# Design review: a minibinder for an Actinomycetes polyisoprenoid-binding protein

Target, a polyisoprenoid-binding protein from an Actinomycetes bacterium: MTVQTLASDDIHTTASFAIRHSGVSDYRASFNDVHATLVTGDAPQLSGAVDVASLQVKNENLYGHLMSPEFFDAENHPQITFTSTGIQRGADGAVALEGDLTLRGVTQPVRATGTWSEVEADITGAPRIGIDLEAAIDRTAFGMAWNAPLAGGETVLGDDVALLVHVEFAAPAAA

Starting binder, 64 residues in three helices: SNKLILEIYWLFLEEPDPELRRRVEEWYEKFMEKYGDLPDEELYKKFAEELDELLKQFKKEQNQ

Predicted structure:
């Protein structure tokens, strides 16, 4: 297998999360500034970075709260980073991925599953790789423990956070 | 305190369900008019009680 180092197509790369709030719905948000690198070959490696400040939130006060030390602590930890430690590809494009996620300066192992899609070549000869991943983390493991009690024993936020990533890579045209 | 109440309220301003968002906004305005001068501990207790009831009622209506 030929080893290539590919940079993500950032326009077609997204990272988002969802967290249950108040037992009634999911709060969801996406980051605009995401970049990833894929090293191909027999032992592929995926790494990535997200600029925390690029989080898309309409309400200025909520944005400020999320950037504070109670949540992302963005002044001290401006990026969320990931480095894979193992990628296994299965039948029909299935992929399982393990790696180290660093959030709020705390590094934890994470497992993700999803799909790895390839187009060998379009009519221009440029191959393209798409990877879709989902994972769940416990935000409190990263020190992100803000919450508040409701009267019935429930809390305002869940601890489990769903992560959703779509990333695309295009190889340069063959010389 | 008022900070915690505001932090919770800001989450509901980004609530994707427009009916829940409207109900919480309308409720919050009236709630603060009625109870806003209570001492912080009493204010939060009342806030949590009324918000919990609003959420329970909303869930019940969605299940009908």

The target site combines a hydrophobic patch (Leu62, Trp146, Leu157), a partly polar stretch from His21 to Tyr27, and a segment around Leu150. All structures and binding effects here are computed, not measured. Edits are always to the binder; three-letter names denote target residues unless marked otherwise. The template is the best design so far.

## 1. Positions 8, 12, 48

The edits are isoleucine 8 to lysine, phenylalanine 12 to methionine and alanine 48 to glycine. The originals touch Trp146, His21 and Leu150, respectively. With these edits, the predicted hold loosens sharply. No reliable pose emerges, perhaps because lysine brings charge to a hydrophobic surface.

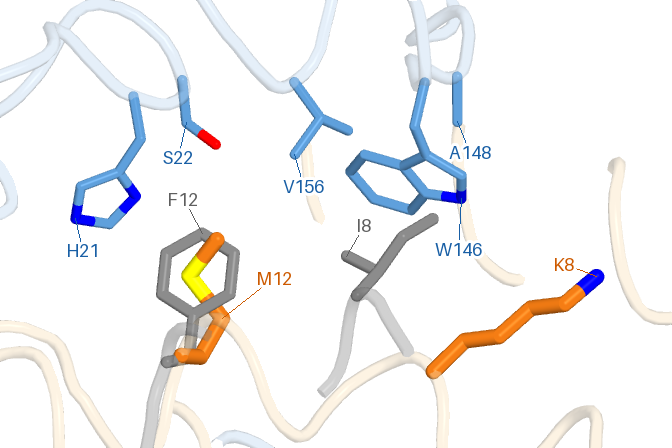
Lysine 8 and methionine 12 overlaid on the template pose near Trp146 and His21, with old side chains gray, new ones orange and target residues blue. These views use one predicted model apiece and draw its polar contacts as dashes; some don't hold up in repeat predictions, and the text doesn't count them.

## 2. Positions 7, 8, 10, 16

This variant changes glutamate 7 to tyrosine, isoleucine 8 to methionine, tryptophan 10 to threonine and proline 16 to lysine. The first three originally cover Leu62, His65 and Trp146. According to the prediction, binding is far worse. Placement becomes uncertain, possibly because threonine cannot replace tryptophan's broad face.

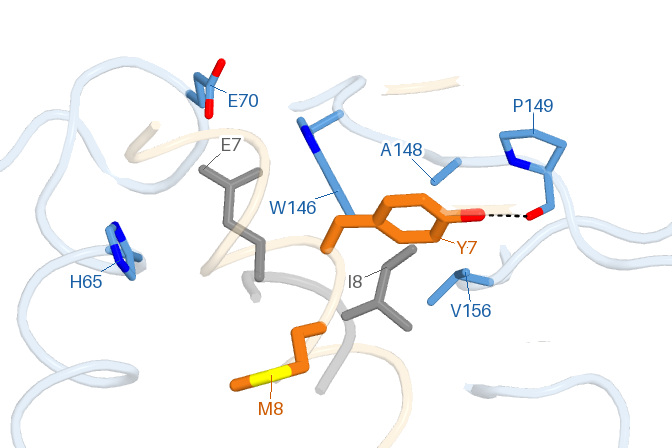
Tyrosine 7 and methionine 8 with His65, Glu70 and Trp146.

## 3. Positions 7, 11, 14, 52

The edits are glutamate 7 to valine, leucine 11 to tryptophan, glutamate 14 to aspartate and aspartate 52 to glycine. The originals sit by Glu70, the hydrophobic patch, Asn59 and Ala151, respectively. Of template and variant, the better predicted binder is the variant, which becomes the template.

Binder Trp11 keeps leucine's partners and adds His21, Tyr27, Leu66, Phe71 and Val156, while binder Val7 packs against His65 and Trp146. Fuller packing and less repulsion from Glu70 are plausible causes, though no edit is isolated.

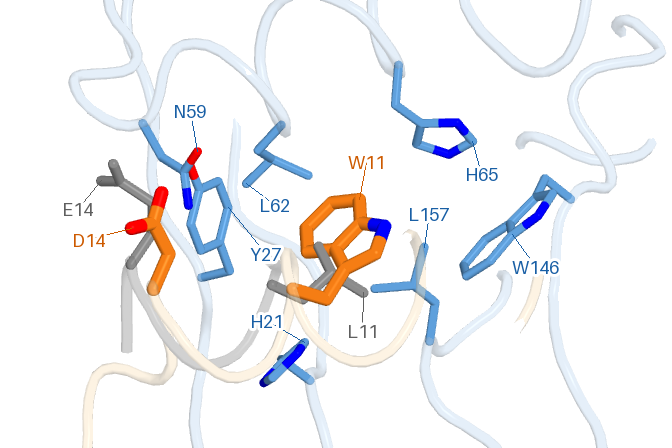
Tryptophan 11 and aspartate 14 with His21, Tyr27, Leu62 and Trp146.

## 4. Positions 7, 16

This variant takes valine 7 to glutamine and proline 16 to serine. Valine touches His65 and Trp146; proline touches Ser25 and Tyr27. With both edits present, the modelled hold loosens. Glutamine hydrogen-bonds to Glu70 and Trp146, but serine loses proline's packing and may leave the loop too flexible.

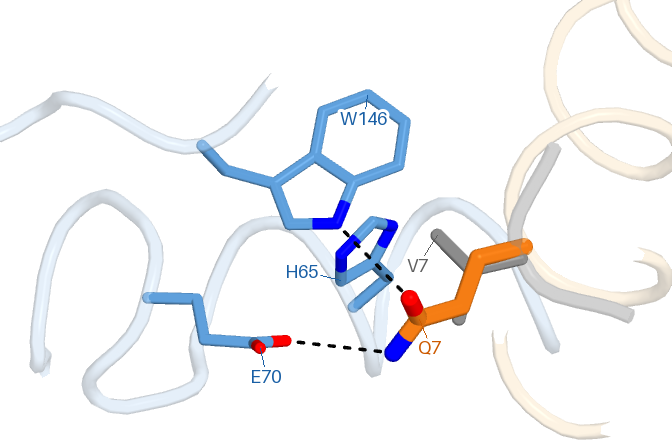
Glutamine 7 with His65, Glu70 and Trp146.

## 5. Positions 11, 14, 48

The edits are tryptophan 11 to phenylalanine, aspartate 14 to glutamate and alanine 48 to aspartate, at contacts with the hydrophobic patch, Tyr27 and Leu150. The prediction makes this binder much worse at holding the target. No dependable pose results; a smaller ring and a charge beside Leu150 may both contribute.

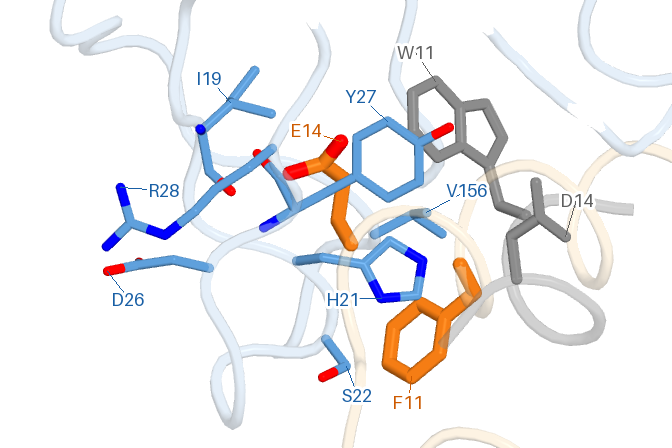
Phenylalanine 11 and glutamate 14 overlaid on the template pose, with His21 and Tyr27.

## 6. Positions 11, 12, 58

This variant changes tryptophan 11 to tyrosine, phenylalanine 12 to histidine and phenylalanine 58 to methionine. The first two originally share His21, and the third touches Val24. The template is by far the better predicted binder. The variant cannot be placed reliably, suggesting that more polar rings suit this surface poorly.

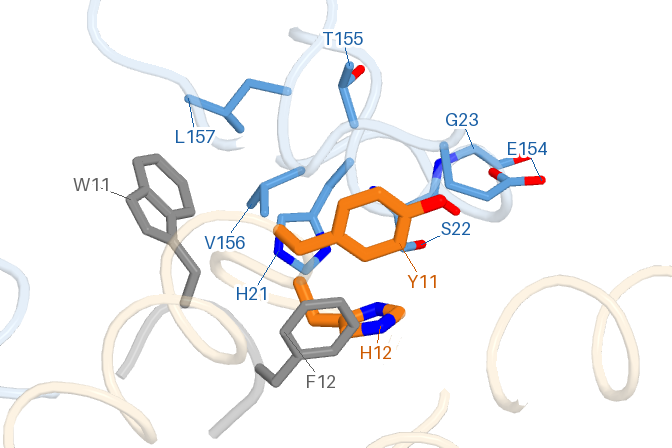
Tyrosine 11 and histidine 12 overlaid on the template pose, with His21 and Val156.

## 7. Positions 7, 16, 52

The edits are valine 7 to glutamine, proline 16 to leucine and glycine 52 to aspartate. Valine touches Trp146, proline touches Ser25, and glycine grazes Ala151. The expected hold weakens greatly. Glutamine again bonds to Glu70, and leucine meets Arg28. Aspartate rests on Ala151, possibly displacing it, since its backbone bond with binder Ala48 disappears.

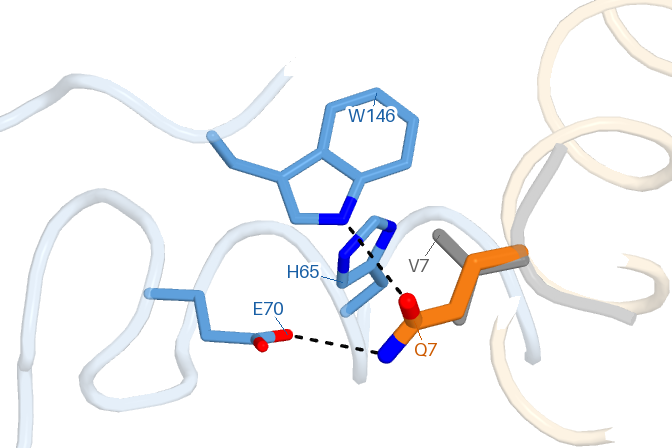
Glutamine 7 beside His65, Glu70 and Trp146.

## 8. Positions 5, 15, 16

This variant takes isoleucine 5 to valine, glutamate 15 to glutamine and proline 16 to aspartate. Isoleucine has no steady partner, glutamate bonds to His21, Ser22 and Ser25, and proline touches Ser25. Predicted binding is about the same, so the template stays. A new salt bridge from aspartate to Arg28 may offset the hydrogen bonds lost at position 15.

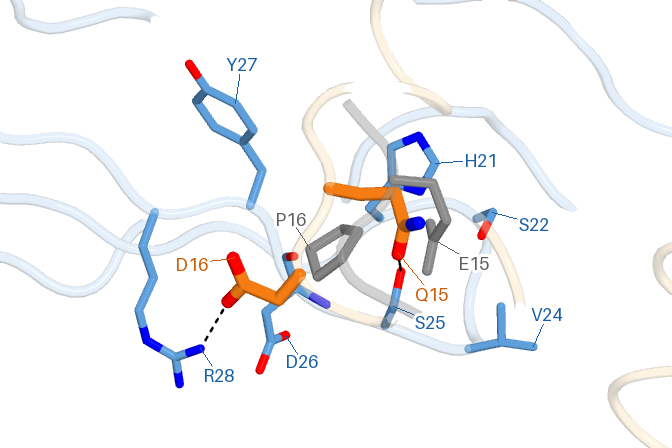
Glutamine 15 and aspartate 16 with His21, Ser25, Asp26 and Arg28.

## 9. Positions 15, 20, 55

The edits are glutamate 15 to aspartate, leucine 20 to glutamate and leucine 55 to phenylalanine. The originals bond to His21, cover Val24 and graze Leu150, respectively. The prediction strongly prefers the template. The variant's pose is unresolved; aspartate may reach too short, and glutamate is a poor partner for nonpolar Val24.

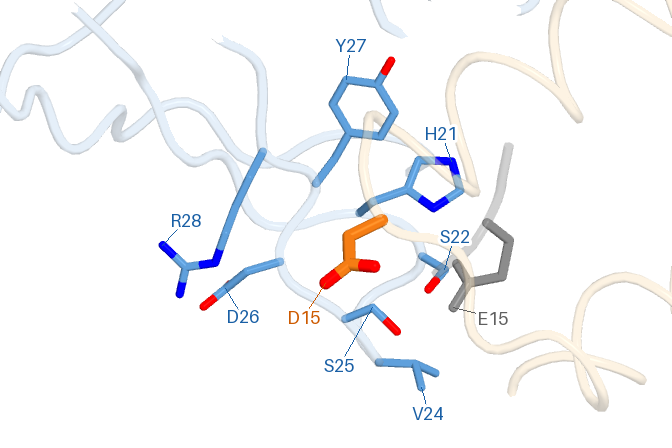
Aspartate 15 overlaid on the template pose, with His21, Ser22 and Ser25.

## 10. Positions 8, 45

This variant changes isoleucine 8 to threonine and lysine 45 to glutamate. Isoleucine lies against Trp146, Ala148 and Val156; lysine has no steady partner. With both edits present, the predicted hold tightens, and they enter the template. Threonine only brushes those residues, while binder Leu4 gains Ala148. A smaller side chain may let the helix settle, but the contacts give no clear explanation.

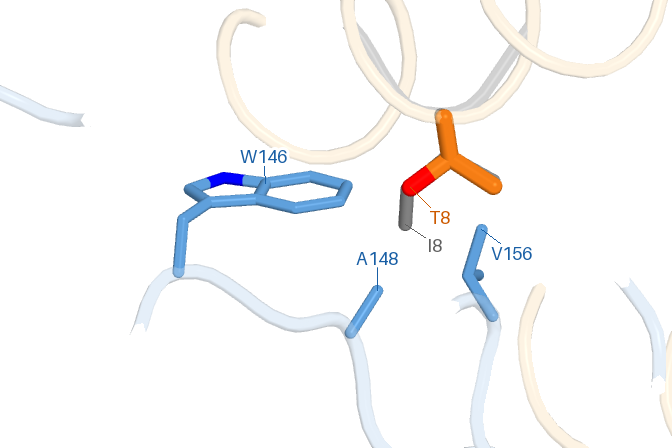
Threonine 8 with Trp146, Ala148 and Val156.

## 11. Positions 1, 57, 59

The edits are serine 1 to methionine, glutamine 57 to glutamate and lysine 59 to arginine. Only lysine engages the target, touching Gly23 and Val24 and pairing with Glu154. The modelled binder is no better or worse, and the template stays. Arginine adds a bond to the Ser22 backbone but otherwise appears to do lysine's job.

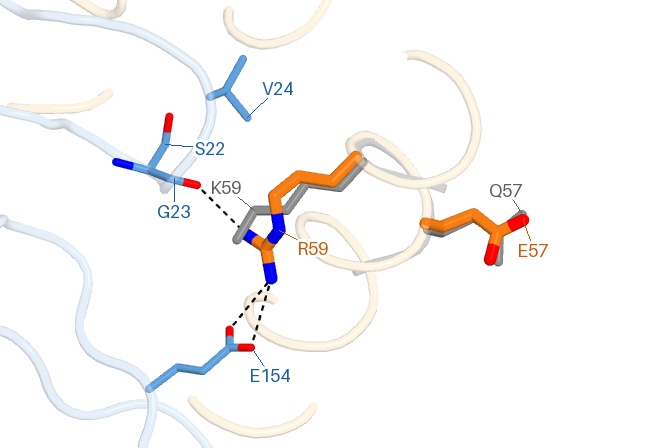
Arginine 59 and glutamate 57 with Ser22, Val24 and Glu154.

## 12. Positions 12, 15, 16, 59

This variant takes phenylalanine 12 to tyrosine, glutamate 15 to glutamine, proline 16 to lysine and lysine 59 to phenylalanine. The originals line His21 through Ser25. Of the two designs, the template is predicted to bind far better. Tyrosine bonds to Ser22, but losing the Glu154 salt bridge and the loop's Ser25 contacts probably outweighs that.

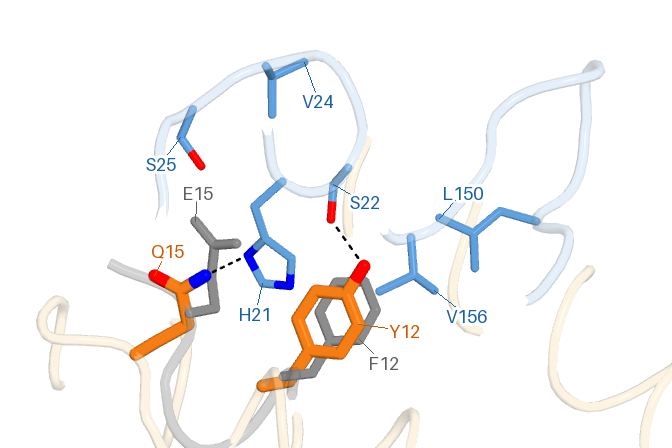
Tyrosine 12 and glutamine 15 with His21, Ser22 and Ser25.

## 13. Positions 3, 4, 7, 15

The edits are lysine 3 to arginine, leucine 4 to phenylalanine, valine 7 to serine and glutamate 15 to phenylalanine. Lysine grazes Glu70, leucine and valine touch Trp146, and glutamate bonds to the polar stretch. The computed hold loosens greatly. Arginine pairs with Glu70, but position 7 loses Trp146 and position 15 its hydrogen bonds, both likely costs.

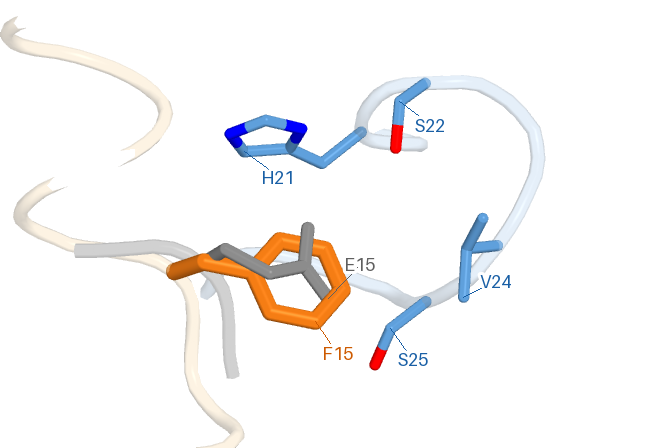
Phenylalanine 15 with His21, Val24 and Ser25.

## 14. Positions 16, 20

This variant changes proline 16 to tyrosine and leucine 20 to tyrosine, at contacts with Ser25 and Val24. According to the prediction, binding is much worse. Position 20 keeps Val24, but position 16 disengages and binder Glu15 loses Ser22 and Ser25, suggesting that the bulky rings shift the loop.

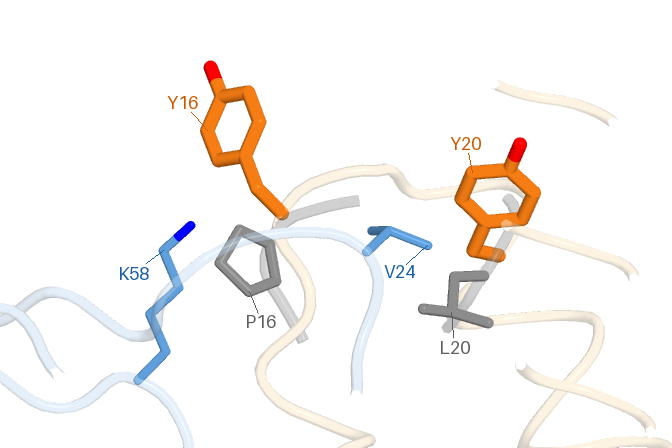
Tyrosines 16 and 20 with Val24 and Lys58, the template overlaid on the new pose.

## 15. Positions 17, 49

The edits are aspartate 17 to glycine and glutamate 49 to alanine. Aspartate skims Val24 and Ser25, and glutamate skims Ala151. The template is the far better predicted binder. The variant has no trustworthy pose, which such light contacts do not explain; glycine may unsettle the loop.

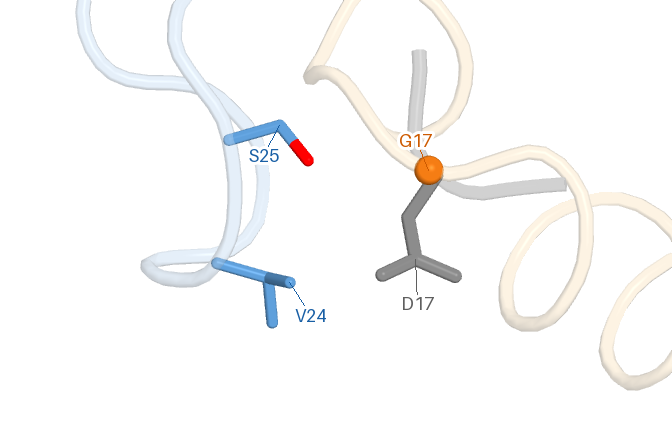
Glycine 17 overlaid on the template pose, with Val24 and Ser25.

## 16. Positions 13, 16, 51

This variant takes leucine 13 to alanine, proline 16 to alanine and leucine 51 to tyrosine. The originals lie by Asn59, Ser25 and Leu150, respectively. With these edits, the expected hold drops steeply. Tyrosine reaches Ser22, but position 16 disengages and binder Trp11 loses Trp146 and Val156. The added bulk may push the first helix out of place.

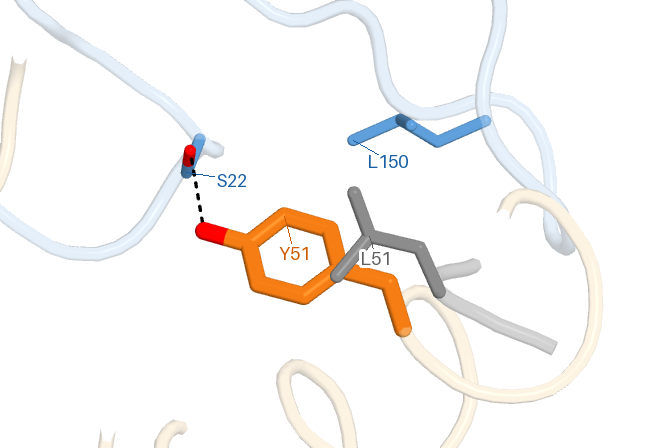
Tyrosine 51 with Ser22 and Leu150.

## 17. Positions 14, 15, 49, 62

The edits are aspartate 14 to arginine, glutamate 15 to glutamine, glutamate 49 to leucine and glutamine 62 to isoleucine. Aspartate touches Tyr27 and Leu62, glutamate 15 bonds to the polar stretch, and the others make only glancing contact. Predicted binding is far worse. No pose is convincing, perhaps because arginine is too long for aspartate's space.

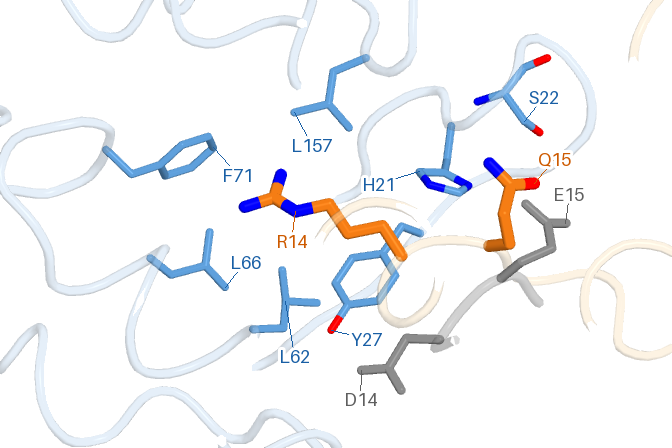
Arginine 14 and glutamine 15 overlaid on the template pose, with His21, Tyr27 and Leu62.

## 18. Positions 6, 13, 59

This variant changes leucine 6 to glutamate, leucine 13 to arginine and lysine 59 to arginine. The leucines make little or no target contact, while lysine pairs with Glu154. The better predicted binder is the variant, which becomes the template.

Binder Arg59 again bonds to Ser22, binder Trp10 gains His65, and binder Asp14 bonds to Asn59. Since arginine 59 brings no net gain in variant 11, replacing the leucines with charged residues may contribute.

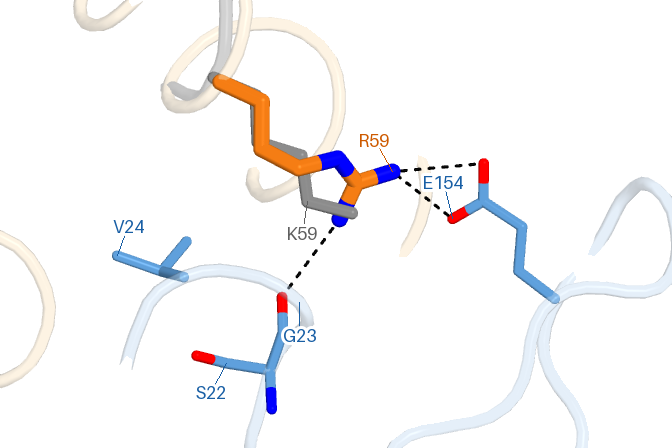
Arginine 59 with Ser22, Gly23, Val24 and Glu154.

## 19. Positions 26, 32, 57

The edits are glutamate 26 to lysine, methionine 32 to isoleucine and glutamine 57 to glutamate. None of the originals steadily touches the target. With these edits, the predicted hold loosens. The replacements also stay clear, yet binder Asp14 loses its Asn59 bond, so the effect is probably indirect.

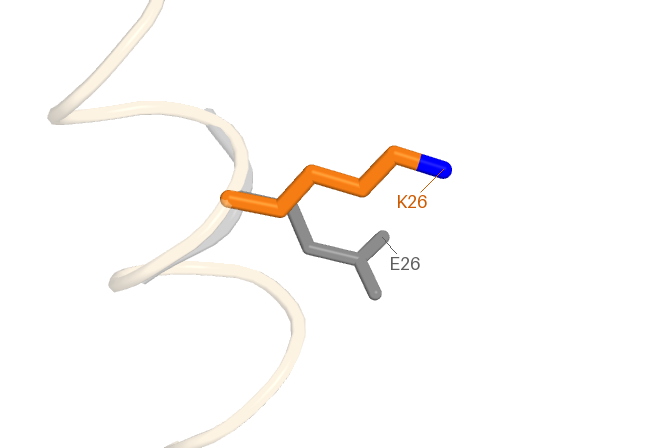
Lysine 26, with no target residue close enough to draw.

## What the predictions favor

The best design is variant 18, which also carries the edits of variants 3 and 10 and is predicted to bind far better than the start.

Final sequence: SNKLIEVTYWWFRDEPDPELRRRVEEWYEKFMEKYGDLPDEELYEKFAEELGELLKQFRKEQNQ

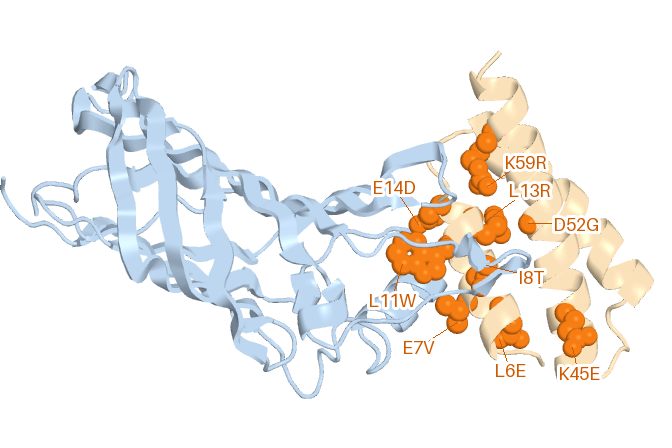
The final complex, target pale blue and binder pale orange, with side chains changed from the start as orange spheres.

On the binder's first helix, the predictions favor tryptophan 11 across the hydrophobic patch, flanked by tryptophan 10 and phenylalanine 12. They also favor nonpolar residues at 4 and 7 against Trp146, and compact ones at 8 and 14. In the loop, glutamate 15 supplies hydrogen bonds, probably supported by proline 16 and aspartate 17.

Elsewhere, the favored binder keeps hydrophobic residues at 20 and 58 against Val24, leucine 51 against Leu150, small residues at 48 and 52, and a positive charge at 59 for Glu154.

Most edits come in groups, so individual preferences are inferred. The predictions argue against smaller rings at 11, charge at 8, 20 or 48, bulky residues at 14 to 16, and glycine at 17.